Q: The target is the S1 motif domain of the exosome complex component Csl4 from Archaeoglobus fulgidus: GDVVLGRVVDLRNSIALIEVSSKKGENRGPSNRGIGILHVSNVDEGYVKEISEAVGYLDILKARVIGDNLRLSTKEEEMG

The starting design is a 66-residue minibinder: GPPLVRVDVDLDRVARMSDAELREFVRREGAAHDNIQFRFGSVDSAEDRAAAPRFWEAPAAYYEAN

Backbone model:
Amino acid sequence: GDVVLGRVVDLRNSIALIEVSSKKGENRGPSNRGIGILHVSNVDEGYVKEISEAVGYLDILKARVIGDNLRLSTKEEEMG
Amino acid sequence: GPPLVRVDVDLDRVARMSDAELREFVRREGAAHDNIQFRFGSVDSAEDRAAAPRFWEAPAAYYEAN
């Protein structure tokens, strides 16, 4: 999937809610941004106990869309 | 794939940057790393909380255009 830029807007125990900018070439307005989900299992190569260990509130990050409904990953793993 | 690079960002410094300086900083760091996270650390003060959203708009506009 696509790489998007996002901002952490909420932290739960095992997920971060990420405000995602529009995909490249689709929209330019911030009001059209969706909310993605970054699960703790998708933040790093190794085991991460809680999402707050890897990301903080308002952090800005690039992430790859790995599934429907803006499921995100910051892992460096790729099949290929 | 590319490794995640975490860049610590000093929000006090961001608050003192012009919009042009901030946009150039984001462009340079974003171009230097394929997989990046800008970390703000603790957002303890109202000033830090105000600066973080300002930082968000510049990179969002840049990446939406490119």

How does it sit?

A: All structures and binding effects here are predictions from computer-modelled interfaces, not measurements. The binder's second strand pairs with a target strand, with backbone hydrogen bonds from I36 and F38 to target K62 and I60. Its third helix lays W56, P59 and Y63 over the surface around target L5, while loop residues F40 and V43 cover target L58.

Q: What does P59A, in the binder's third helix, do?

A: It ranks better and becomes the current lead. The proline rests on target L5, whereas the alanine meets target I60, and binder R6 and D34 gain hydrogen bonds to the target. Alanine is smaller and suits a helix, which may let this segment settle more comfortably.

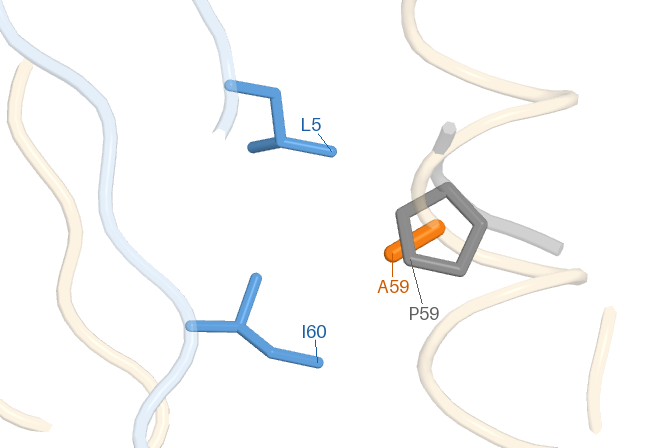
Binder change P59A near target L5 and I60, with the old side chain gray, the new one orange and target residues blue. Dashes in these pictures mark polar contacts in a single prediction; the text goes by what most predictions agree on, which may be fewer bonds.

Q: And P2R with A60L?

A: Predicted affinity is about the same, so neither is kept. In the binder's N-terminal loop, arginine trades proline's contact with target M79 for a backbone hydrogen bond to target E76. The longer leucine reaches target L5, but binder G1 and R6 lose hydrogen bonds, perhaps cancelling the gains.

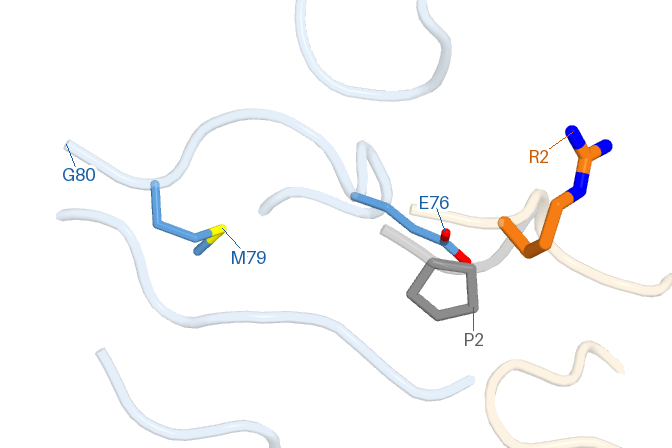
P2R with target E76, M79 and G80.

Q: What about G1K and Y63F?

A: The pair ranks level with the current lead, which stays. Lysine forms a salt bridge with target E45 in place of glycine's backbone bond to target E76. Phenylalanine lacks the hydroxyl to bond with the backbone of target V3, but its ring still covers target V4 and L5.

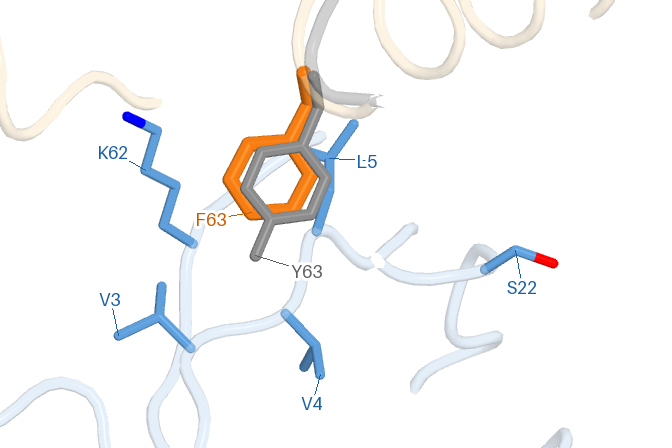
Y63F with target V3, V4, L5 and K62.

Q: How do N35E and I36K fare?

A: They rank far worse and are dropped. In the current lead, binder N35 touches target M79 and binder I36 pairs with target K62. The variant cannot be placed reliably, so its contacts are unknown. A lysine beside target K62 might be repelled, but the trial does not separate the changes.

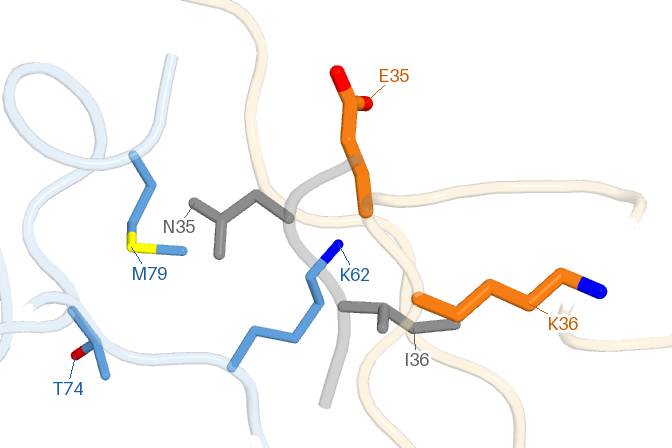
N35E and I36K with target K62, T74 and M79.

Q: What happens with G1H alone?

A: The ranking hardly moves, and glycine stays. Histidine lies against target E76, E77 and G80, but gives up glycine's backbone bond to target E76. A larger side chain at this tip seems to bring no net benefit.

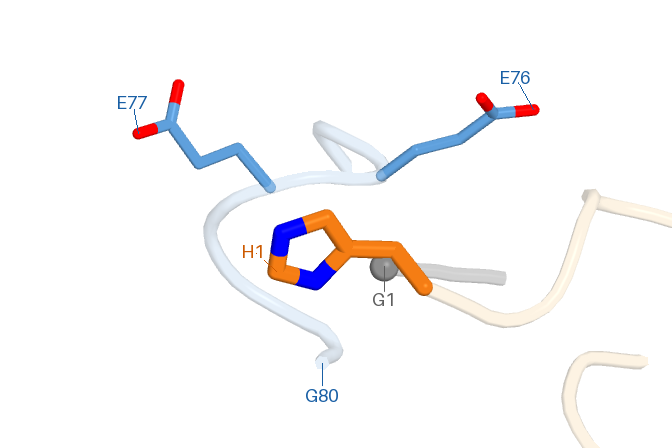
G1H with target E76, E77 and G80.

Q: And E64Q, near the binder's other end?

A: Predicted binding is essentially unchanged, so it is set aside. The glutamate only grazes target S21 and K23. The neutral glutamine bonds to the backbone of target E26, while binder R6 loses its bond to target A54.

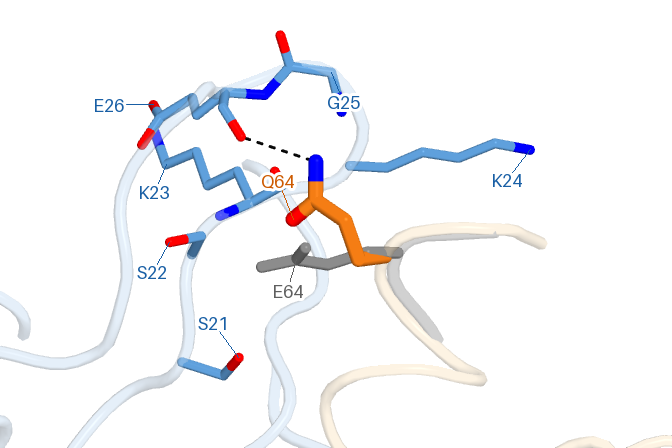
E64Q with the target loop from S21 to E26.

Q: What comes of N35L with R39I?

A: They are predicted to impair binding severely, and neither is kept. Leucine replaces the polar asparagine beside target M79, and isoleucine cannot make the salt bridge from the binder's second strand to target D59. Either could matter, but no dependable bound structure emerges to tell.

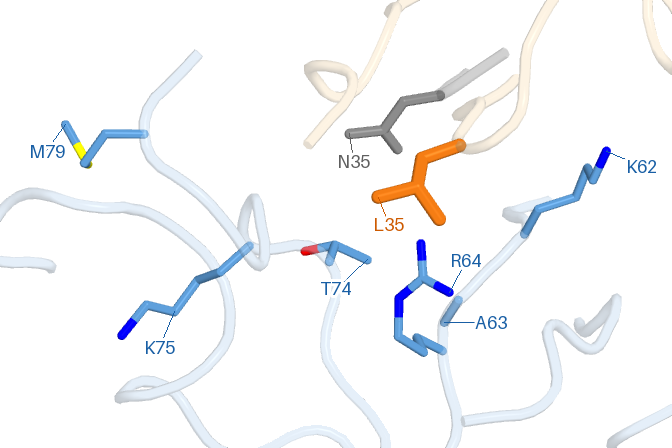
N35L with target K62, R64, T74 and M79.

Q: Suppose G1K is paired with P2H?

A: Predicted affinity is lower, so the current lead stands. Lysine retains the backbone bond to target E76, and histidine touches target M79 as proline does, plus target G80. Binder D34 loses its bond to target K62, but the contacts at the changed positions do not explain the decline.

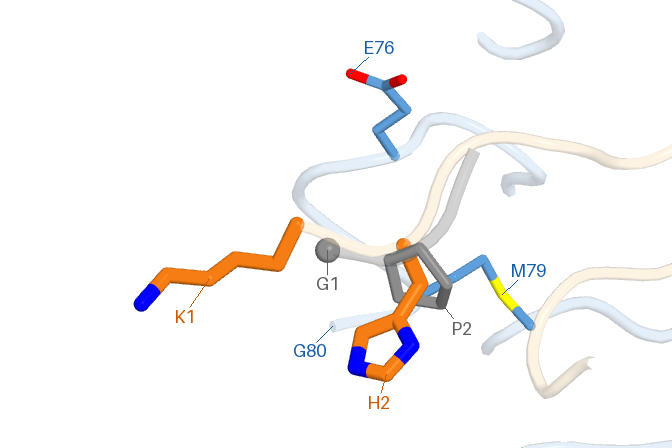
G1K and P2H with target E76, M79 and G80.

Q: How about P53D together with E64Q?

A: This is predicted to improve binding, and both changes enter the current lead. In the third helix, proline scarcely reaches target R7, whereas aspartate forms a salt bridge with it. Glutamine rests against target K24. Since E64Q alone makes little difference, the aspartate probably supplies the gain, even though binder R49 now brings its own positive charge near target R7.

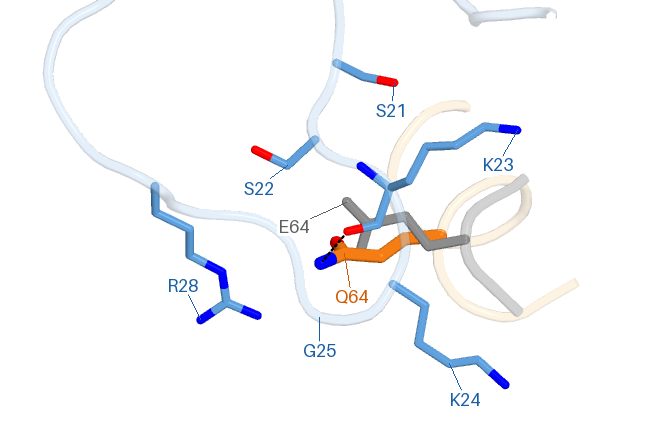
E64Q with target S21 through G25 and R28.

Q: What do R49M and Q64S do from there?

A: They rank about the same and are not adopted. Methionine keeps the contact with target L58 and removes the like charge near target R7, suggesting that this repulsion costs little. Serine exchanges glutamine's contact with target K24 for a bond to the backbone of target N27.

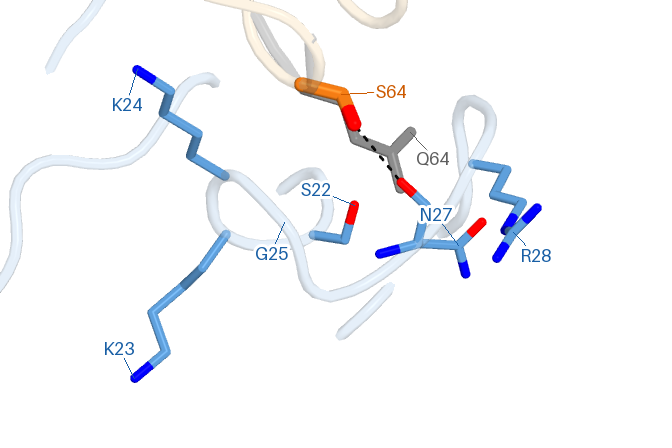
Q64S with target K23, K24 and N27.

Q: And a large ring there, Q64Y?

A: Predicted affinity holds steady, so glutamine remains. Tyrosine spreads along target S21 to K24 and adds hydrogen bonds, but binder R49, A59 and Y63 each lose a contact. Engaging this loop may come at the expense of the rest of the helix.

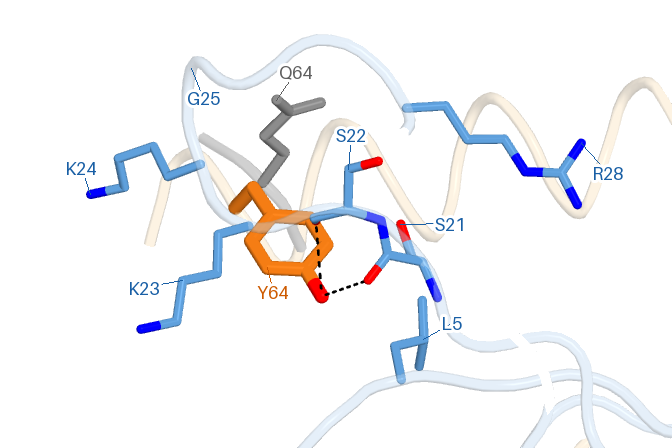
Q64Y with target S21, S22, K23 and K24.

Q: What about D34P with A60V?

A: The pair ranks better and is carried forward. Proline preserves aspartate's backbone bond to target K62 and may stiffen the loop before the binder's second strand. Valine sits against target S21 and P30, where alanine only brushes the surface. Both a firmer loop and a snugger fit are plausible, and neither change is tested alone.

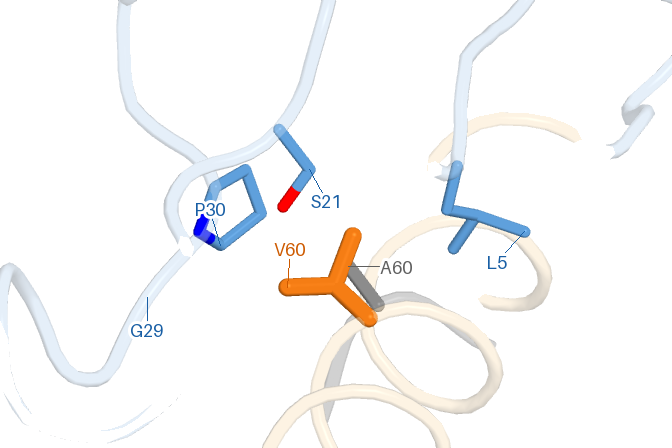
A60V with target L5, S21, G29 and P30.

Q: How does a trial of R39N and F40P turn out?

A: It ties with the current lead, which is retained. Asparagine lies against target D59 as arginine does. Proline still covers target L58, but loses phenylalanine's contact with target I60 and, having no amide hydrogen, the backbone bond to target D59. This end of the strand appears fairly tolerant.

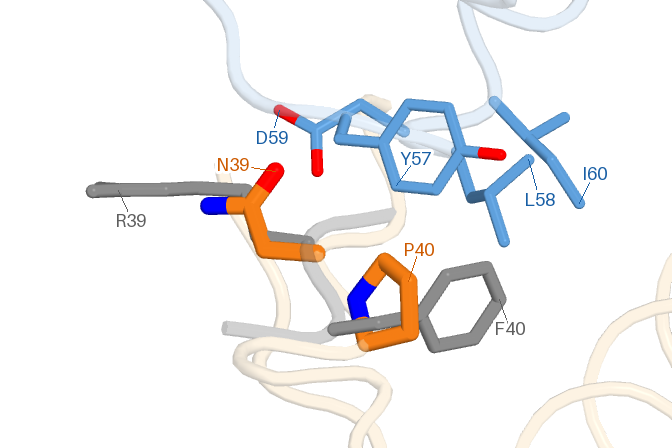
R39N and F40P with target Y57, L58, D59 and I60.

Q: And N35Y with W56Y?

A: Predicted affinity is far lower, and both are discarded. Binder Y35 leaves target M79 for target V3 and R64. At binder position 56, tyrosine keeps target G6, R7 and I60 but loses tryptophan's reach to target L5, E19, S21 and P30. The smaller ring may cover too little, although the bulkier loop residue could also be responsible.

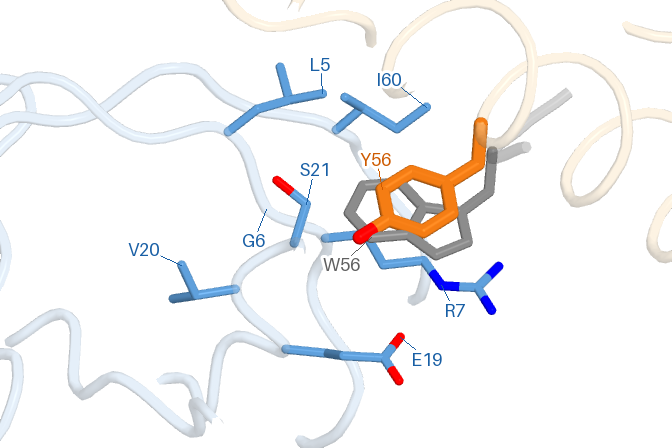
W56Y with target L5, G6, R7, E19, S21 and I60.

Q: What is the effect of L4R and Y63I?

A: There is no appreciable shift in rank, so neither is taken up. Leucine barely meets the target, while arginine hydrogen-bonds to target V43 and T74. Isoleucine retains only target L5 among tyrosine's partners, so a gain at one site might mask a loss at the other.

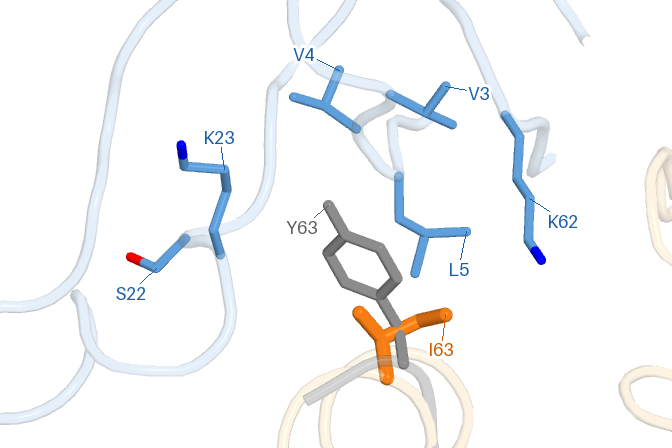
Y63I with target V3, V4, L5 and K23.

Q: What about I36L and Q64R?

A: Predicted binding is much the same, and the current lead stays. Leucine, like isoleucine in this design, only skims target I60 to K62. Arginine bonds to the backbone of target S22, which glutamine merely approaches, with no evident benefit.

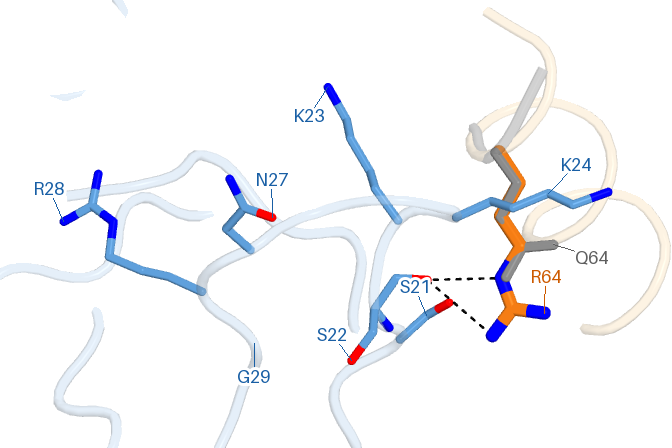
Q64R with target S22, K23, K24 and N27.

Q: And P3N with E57I?

A: They rank alongside the current lead and are left out. Asparagine hydrogen-bonds to target E76, which proline hardly touches, and isoleucine reaches target P30, whereas glutamate has no steady partner. Binder G1 switches partners and binder R6 loses its bond, possibly offsetting these additions.

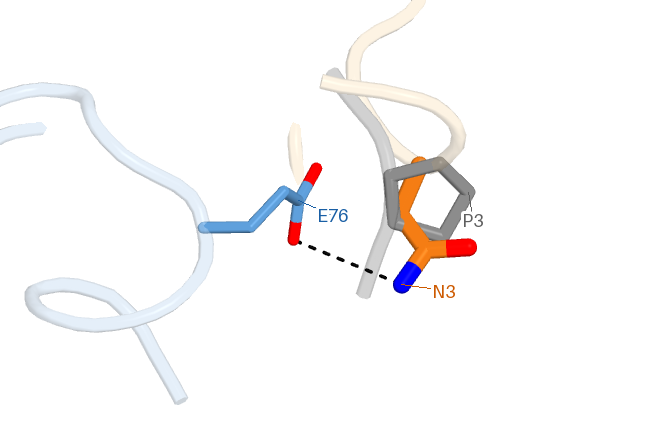
P3N with target E76.

Q: Which design is best overall?

A: The one carrying D34P, P53D, P59A, A60V and E64Q. It ranks far better than the start, and its interface is predicted with confidence. Its sequence is: GPPLVRVDVDLDRVARMSDAELREFVRREGAAHPNIQFRFGSVDSAEDRAAADRFWEAAVAYYQAN

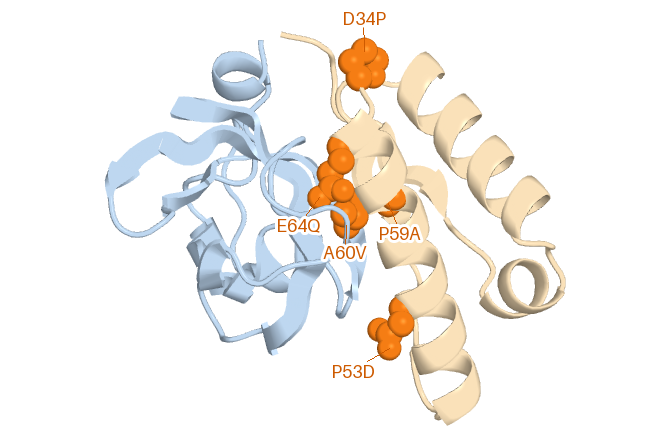
The whole final complex, with the target pale blue, the binder pale orange and side chains that differ from the start as orange spheres.

Q: So what does this target want from a binder?

A: The predictions favor a paired strand with a closely fitting helix beside it. On the strand, binder F38 pairs with target I60 and binder Q37 hydrogen-bonds to target A54 and D59, while nonpolar loop residues cover target L58. On the helix, they favor a broad aromatic at 56, alanine over proline at 59, a hydrophobic side chain at 63 against target L5, and probably an acid at 53 facing target R7. Binder P34 and V60 are favored as a pair.

Extra contacts from the binder's N-terminus or position 64 bring no clear predicted gain. Above all, be wary of replacing binder N35. Every large predicted loss includes a change there, though always alongside one at binder I36, R39 or W56, so the asparagine's own importance remains an inference.